# Substitutions in a minibinder against a Simkania DUF6314 protein

The target was the DUF6314 domain-containing protein from Simkania, or possibly one domain of it.

Target sequence: MKQQELAGQWTLSRKVFDRERKLVGGMWGTVMFEEIDENQLLYQETVWNISGESTRFLARQTYLYLFNEEGIEIHRHGKKQDVPFLTLPYGKKVVDGHYSCKPDLYALRWVWVNAHLFYTRFSVKGIRKDHTLETLFRR

Starting binder sequence: MLTAEDVFEVAKEVLGAKASEIEVEKIEGYDDDDEDDEDAAYRPAFAVKYGDLYILVSKIGEVVAVSDPKLIKYAPEITKKLRRILGLE

Predicted complex (target, then binder):
Amino acid sequence: MKQQELAGQWTLSRKVFDRERKLVGGMWGTVMFEEIDENQLLYQETVWNISGESTRFLARQTYLYLFNEEGIEIHRHGKKQDVPFLTLPYGKKVVDGHYSCKPDLYALRWVWVNAHLFYTRFSVKGIRKDHTLETLFRR
Amino acid sequence: MLTAEDVFEVAKEVLGAKASEIEVEKIEGYDDDDEDDEDAAYRPAFAVKYGDLYILVSKIGEVVAVSDPKLIKYAPEITKKLRRILGLE
Repeated sequence: MKQQELAGQWTLSRKVFDRERKLVGGMWGTVMFEEIDENQLLYQETVWNISGESTRFLARQTYLYLFNEEGIEIHRHGKKQDVPFLTLPYGKKVVDGHYSCKPDLYALRWVWVNAHLFYTRFSVKGIRKDHTLETLFRR
Repeated sequence: MLTAEDVFEVAKEVLGAKASEIEVEKIEGYDDDDEDDEDAAYRPAFAVKYGDLYILVSKIGEVVAVSDPKLIKYAPEITKKLRRILGLE
């Protein structure tokens, strides 16, 4: 996966599951991977809930993607951290990552399908959080 | 087990689509030896392209994602027919 394959705008479709694996929500949104340096993309996500008669803004999320010689570092809050939130090796289509931020445990699976489609499964398990997000990104 | 051809034929039938409007790509690259049936239900194994839209299907026939809300209504029947092919219904 190369920087230019991600750069630009994507649409997203997301399902939210609770601790009992029940579907509890659905979202639509957009993502911009904005080039901010030769080796950096700013991931900017905006999502809305679609429930029958209305669309409601839910959230915005940012990450910083750093493209290093060995792989991609993903950092939270749109800025470089001492330790990346996740890393993705080059050349793999399916990648699993884990991150621990007590008491929360995070797991990500990234599935690169083709140049127009990727899928993620992101889960967090902690004291107050226990949910899974399954997201399809298309352009 | 399901093949891309199984998924193609079911998707084409349920969507009422022409063969030229459907493409199915098997998703490769899983490296783990995973193996929990619940996990299998949530892993995308096939990507069905229908025009500019996508449906992701697991190796056990579950529709795990759709790219557009208007595709949601087709998911139960796609899953049902694929699970029949697998003998899980």

All structures and outcomes described here were predicted by computation, and none was measured experimentally.

## Candidate 1: E25Q

The binder's Glu25, on its first strand, hydrogen-bonded to the target's Asn114. Changing it to glutamine was predicted to be beneficial, and this candidate became the template, the design on which further substitutions were made.

Gln25 kept that bond, packed against the target's Val113 and hydrogen-bonded to its backbone. An amide can donate hydrogen bonds where a carboxylate only accepts them, which probably explained the gain.

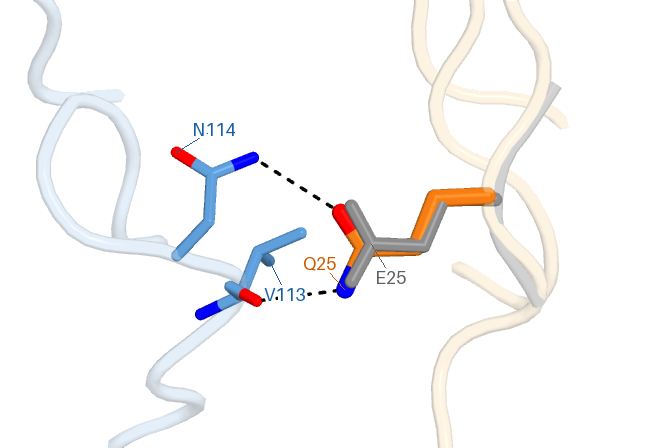
E25Q beside target Val113 and Asn114, with the old side chain gray, the new one orange and target residues blue, as in the other close-ups. Each close-up shows one of several predicted models, with close polar atoms joined by dashes; a bond that most other predictions lack is treated as absent in the text.

## Candidate 2: Q25E, Y42F, L53F

Besides reverting Gln25, this candidate changed Tyr42 in the second helix, which lay against target Arg21, and Leu53 in the third strand, which grazed target Arg138. The combination was expected to hurt and was dropped.

Glu25 retained only the Asn114 bond, Phe42 merely brushed Arg21 and Tyr119, and Phe53 made no lasting contact. Losing the amide plausibly contributed, given the first candidate.

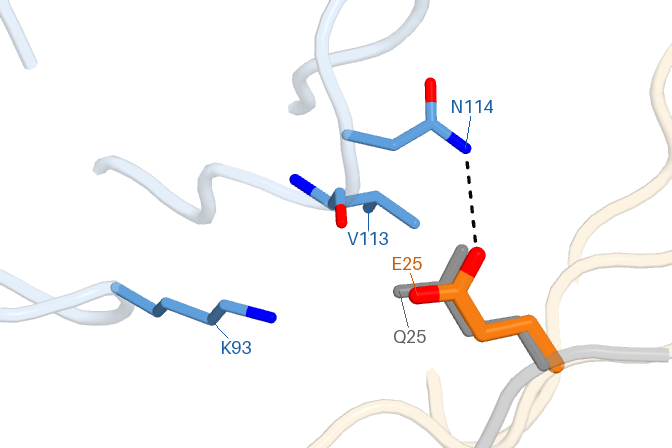
Q25E with target Lys93, Val113 and Asn114.

## Candidate 3: I27T, D34E, D37S, L56M

The binder's Ile27, in a loop, rested on target Val113, and Leu56, in the third strand, on Tyr119 and Leu136. Asp34 paired with target Arg109 while sitting near the like-charged Asp96, and Asp37 hardly reached Arg109. These substitutions were predicted to destabilize the complex severely.

No reliable binding mode emerged. Disturbed hydrophobic packing at positions 27 and 56 was a reasonable suspect, though no substitution could be singled out.

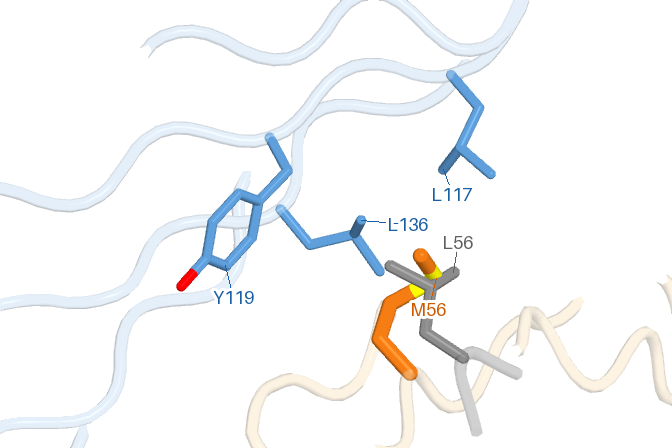
L56M with target Leu117, Tyr119 and Leu136.

## Candidate 4: E28N, Y30I, R43Q

All three positions lay in binder loops. Glu28 skimmed target Lys93 and Val94, Tyr30 covered Val94 and Val111, and Arg43 sat near another positive charge, target Arg109. Together the changes were predicted to be strongly deleterious.

The binder could not be placed with confidence. Isoleucine may have been too short to cover the valines as the tyrosine ring had, but this was not tested alone.

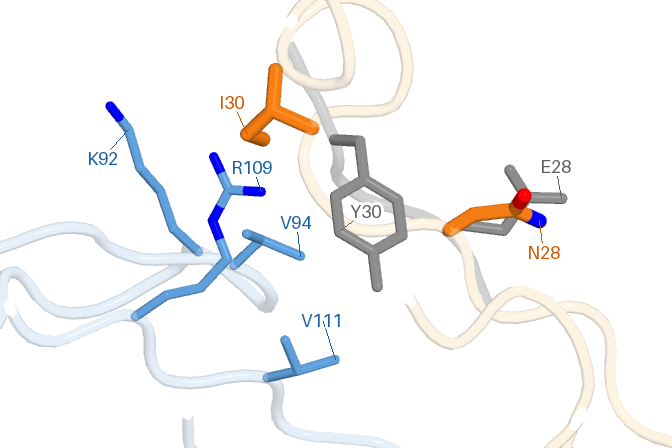
Y30I and E28N laid onto the template's pose, with target Lys92, Val94, Arg109 and Val111.

## Candidate 5: F8R, D68E, L86A

The binder's Phe8 and Leu86, in the first and third helices, had no steady contact with the target, and the loop residue Asp68 only grazed target Trp28. This set was expected to help, and it became the template.

Arg8 and Ala86 stayed out of the interface, while the longer Glu68 packed against target Arg138 and formed a salt bridge with it. That was the visible gain, but the distant substitutions could also have mattered, perhaps through the binder's own fold.

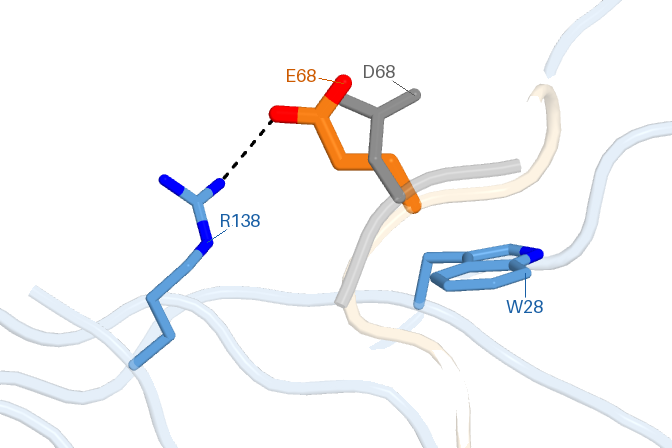
D68E with target Trp28 and Arg138.

## Candidate 6: I60V

Ile60 occupied a binder loop with no regular target contact. Shortening it was predicted to be neutral, so the template stayed.

Val60 also made no contact, the likely reason it mattered little. Elsewhere, Gln25 stopped packing on target Val113 without evident cost.

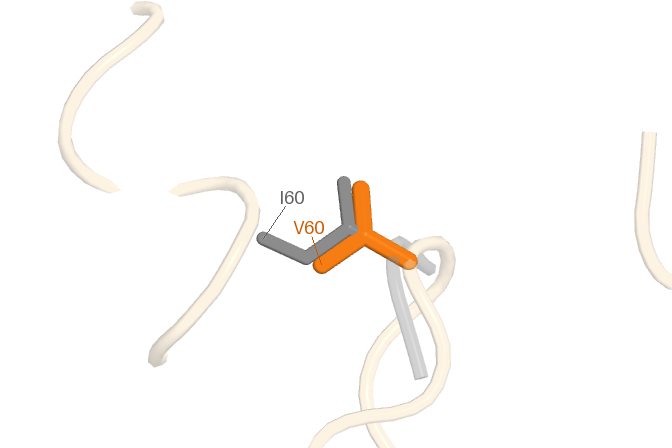
I60V, with no target residue near enough to be drawn.

## Candidate 7: E28Q, P44D, V64A, P69A

The binder's Pro44 sat in a loop against target Tyr119, and Pro69, in the third helix, against Trp28. Val64, in the fourth strand, made a backbone hydrogen bond to Lys15, and Glu28 lightly touched Lys93 and Val94. The prediction was that this group would hurt badly.

There was no trustworthy pose to inspect. Prolines restrict the backbone, and both of these met aromatic rings, so replacing them may have cost shape as well as packing.

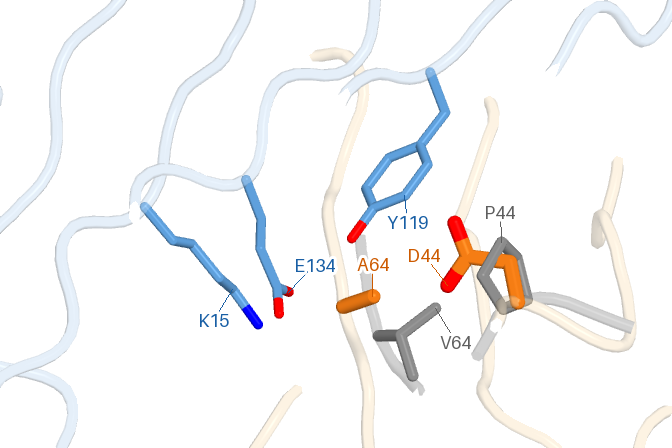
V64A and P44D with target Lys15, Tyr119 and Glu134.

## Candidate 8: I72E

Ile72, in the binder's third helix, just reached target Trp28. Glutamate here was expected to make little difference and was not adopted.

Glu72 formed a salt bridge with target Lys15, but Val64 lost its backbone bond to that same lysine. The gain and loss may have cancelled.

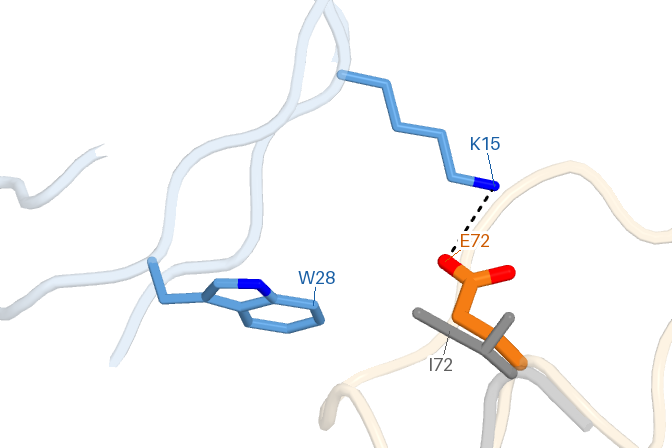
I72E with target Lys15 and Trp28.

## Candidate 9: D39E, Y42I, E62N, I72E

In the binder's second helix, Asp39 paired with target Arg109 and Arg121, and Tyr42 leaned on Arg21. Glu62, in a loop, had no steady partner, and Ile72 grazed Trp28. The four substitutions were predicted to stabilize the complex and were carried forward as the new template.

Glu39 kept the salt bridges, Ile42 packed on both Arg21 and Arg121, and Asn62 stayed clear of the target. Glu72 again paired with Lys15 as the Val64 bond disappeared, and Gln25 lost its packing on Val113. Since I72E alone had been neutral, the benefit probably required something else, perhaps a better fit of the second helix against the arginines.

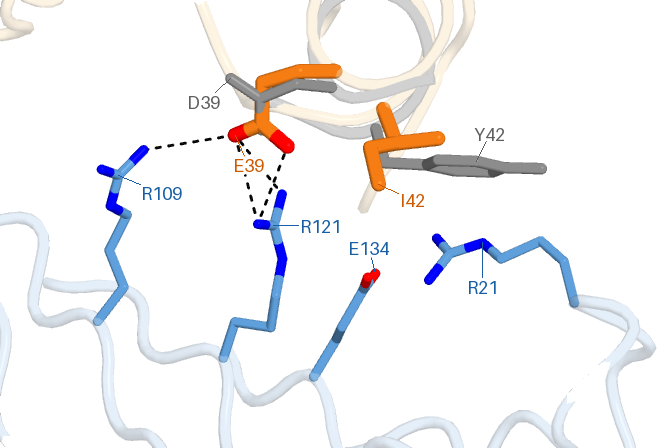
Y42I and D39E with target Arg21, Arg109, Arg121 and Glu134.

## Candidate 10: Q25V, D52N, E68D, E72I

The binder's Gln25 hydrogen-bonded to target Val113 and Asn114, and the loop residue Asp52 had a backbone bond to Arg138. Glu68 and Glu72 paired with Arg138 and Lys15, respectively. Replacing all four was predicted to be deleterious.

Each of those polar interactions vanished, leaving only glancing contacts, and Ile42 came off Arg21. A new salt bridge from binder Glu38 to Arg21 and the restored Val64 bond did not compensate. Valine's side chain cannot hydrogen-bond, so position 25 was one likely contributor.

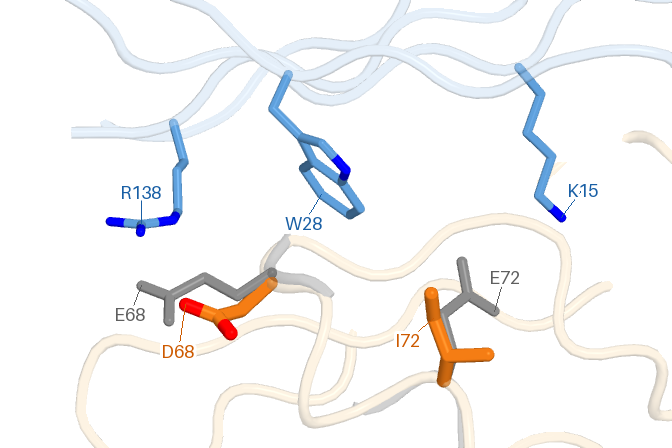
E68D and E72I with target Lys15, Trp28 and Arg138.

## Candidate 11: P44Q

Here the binder's Pro44, which packed on target Tyr119, was changed alone. Glutamine was expected to hurt severely.

No dependable pose remained. A flexible polar side chain probably could replace neither the proline's fit against the ring nor its hold on the loop, and the same loss could have accounted for candidate 7.

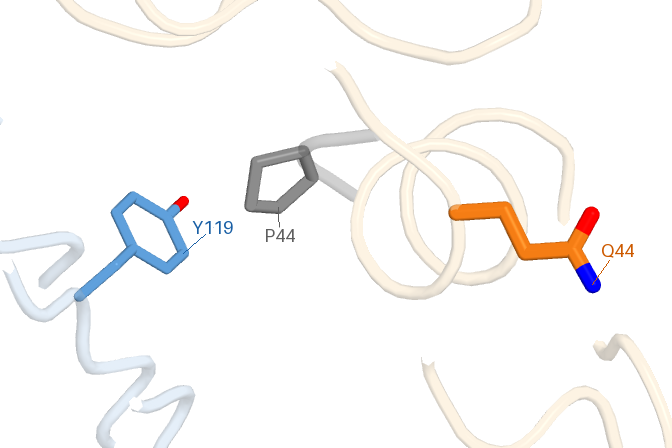
P44Q laid onto the template's pose, with target Tyr119.

## Candidate 12: V66F

Val66, on the binder's fourth strand, made a backbone hydrogen bond to target Ser13. With phenylalanine the predicted effect was neutral, and the template was retained.

The bond survived, as backbone bonds often do. Phe66 also packed on target Lys15, but Glu72 lost its salt bridge there, suggesting another even trade around this lysine.

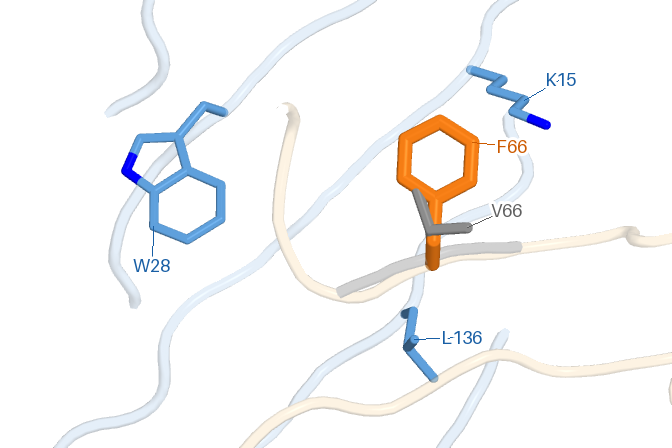
V66F with target Lys15, Trp28 and Leu136.

## Candidate 13: Y30N, A47E, L56Y

The binder's Tyr30 lay over target Val94 and Val111, and Leu56 over Tyr119 and Leu136. Ala47, on the second strand, lightly touched Val113 and Leu117. This trio was predicted to destabilize the complex greatly.

The binder had no convincing placement. Every substitution brought a polar or charged group to a hydrophobic surface, so any of them might have been responsible.

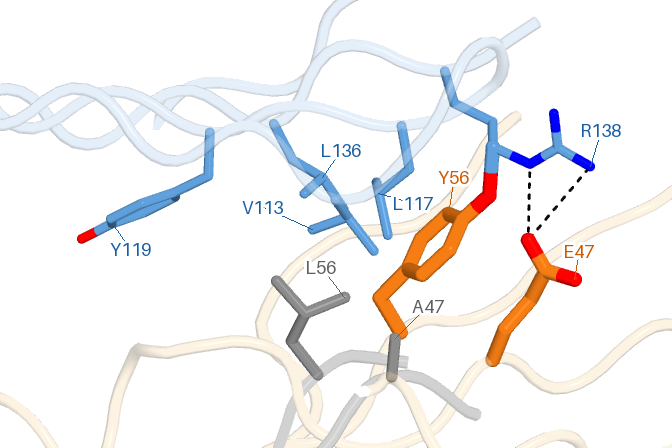
L56Y and A47E with target Val113, Leu117, Tyr119, Leu136 and Arg138.

## Candidate 14: E68D

The binder's Glu68 packed against target Arg138 and paired with its charge. Returning to aspartate was predicted to be neutral, and Glu68 was kept.

Asp68 had no stable target contact. The salt bridge therefore seemed dispensable in this template, which cast doubt on it as the source of candidate 5's gain.

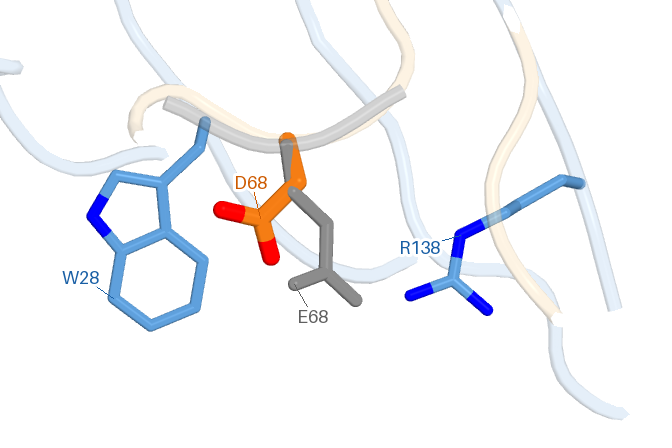
E68D with target Trp28 and Arg138.

## Candidate 15: P44V

Valine took the place of the binder's Pro44, next to target Tyr119. The change was predicted to be strongly deleterious.

Val44 still packed on Tyr119, but other contacts shifted. Binder Gln25 lost Asn114, Tyr30 exchanged Val111 for Arg109, and Asp31 gained a salt bridge with target Lys92. Hydrophobic contact alone was apparently insufficient, which pointed to proline's backbone constraint as the important feature.

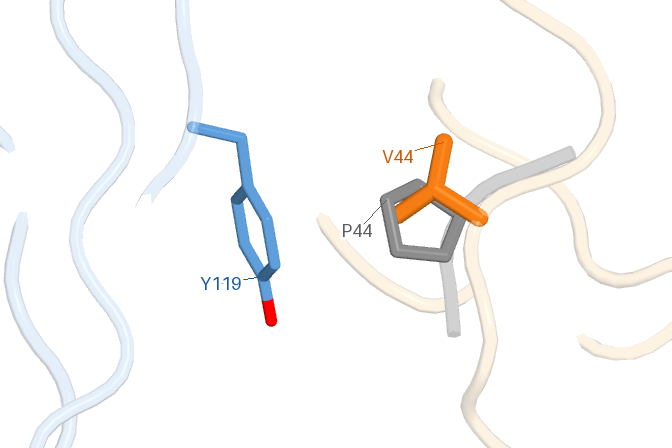
P44V with target Tyr119.

## Candidate 16: L56F

The binder's Leu56, seated against target Tyr119 and Leu136, became phenylalanine. On its own, this was expected to hurt a great deal.

No confident pose was found. Phenylalanine is also hydrophobic, so shape was the likelier problem. The methionine and tyrosine candidates, although they carried other changes, were consistent with a site closely fitted to leucine.

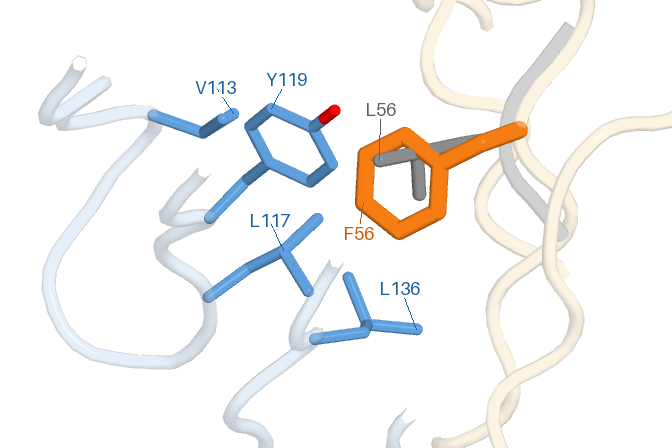
L56F with target Val113, Leu117, Tyr119 and Leu136.

## Candidate 17: R43D

The binder's Arg43 sat close to the like charge of target Arg109. Reversing its charge was expected to neither help nor hurt, so the template stood.

Asp43 formed salt bridges with Arg109 and Arg121, and Pro44 gained packing on Val111. These contacts did not explain the flat outcome, although binder Asp34 and Glu39 may already have satisfied those arginines.

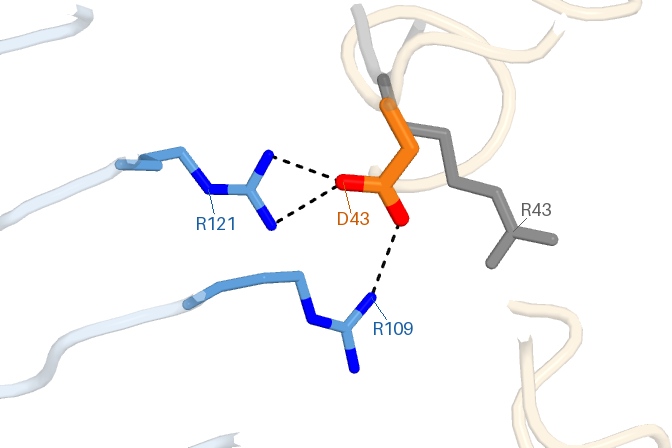
R43D with target Arg109 and Arg121.

## Candidate 18: E68A

This substitution removed the carboxylate with which binder Glu68 engaged target Arg138. It was predicted to be neutral and was not carried forward.

Ala68 only brushed Trp28. As with aspartate, the salt bridge could go, perhaps because an exposed ion pair gains little over contact with water.

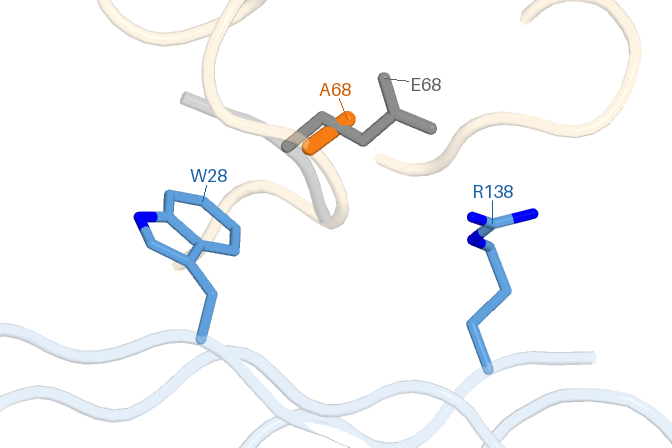
E68A with target Trp28 and Arg138.

## Candidate 19: E39Q, Y54W, E68A, P69F

The binder's Glu39 paired with target Arg109 and Arg121, and Glu68 with Arg138. Tyr54, on the third strand, packed on Leu117 and Arg138, and Pro69 on Trp28. A large destabilization of the complex was predicted for this set.

Gln39 had only a hydrogen bond to Arg109, Trp54 kept the tyrosine's partners, Ala68 lost contact, and Phe69 met target Ile50 instead of Trp28. Tyr30 also lost Val111, and Ile42 lost Arg21. E68A alone had been neutral, so the lost charge at 39 and the added bulk at 54 and 69 were likelier causes.

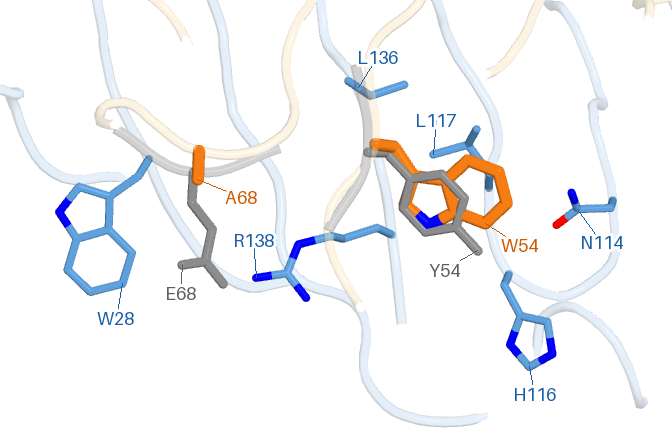
Y54W and E68A with target Trp28, Asn114, His116, Leu117, Leu136 and Arg138.

## The final design and what the target favored

Candidate 9 was the best overall, carrying F8R, E25Q, D39E, Y42I, E62N, D68E, I72E and L86A. It was predicted to be far better than the starting binder, with a confidently modelled interface.

Final binder sequence: MLTAEDVREVAKEVLGAKASEIEVQKIEGYDDDDEDDEEAAIRPAFAVKYGDLYILVSKIGNVVAVSEPKLEKYAPEITKKLRRIAGLE

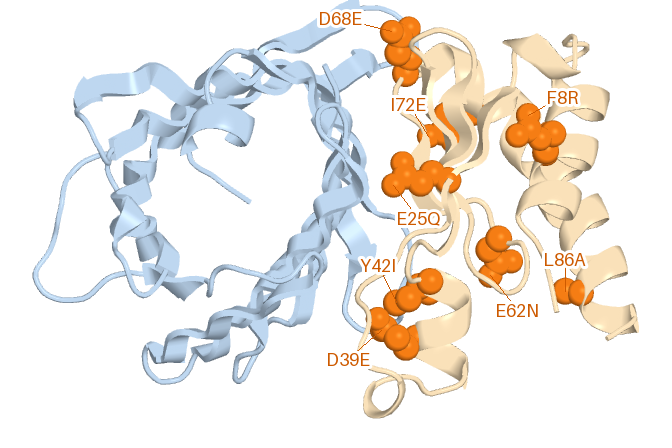
The whole final complex, with the target pale blue, the binder pale orange and the side chains that differ from the start as orange spheres.

The predictions most clearly favored three binder residues: proline at 44 against target Tyr119, leucine at 56 against Tyr119 and Leu136, and glutamine at 25 for hydrogen bonds to Asn114 and the Val113 backbone. Around them, binder Ile27, Tyr30, Tyr54 and Pro69 covered target Val113, Val94 and Val111, Leu117, and Trp28, respectively. These looked worth keeping, though they were changed only in groups.

The best design met target Arg109 and Arg121 with an acid at binder position 39, and Arg21 and Arg121 with isoleucine at 42, again without isolated evidence. Salt bridges from positions 43, 68 and 72 made little predicted difference individually, and positions 60 and 66 tolerated the hydrophobic swaps tried.

Above all, the predictions argued against replacing Pro44, putting an aromatic ring at 56, or bringing polar groups onto the hydrophobic contacts. They favored preserving that close fit over adding more charge pairs.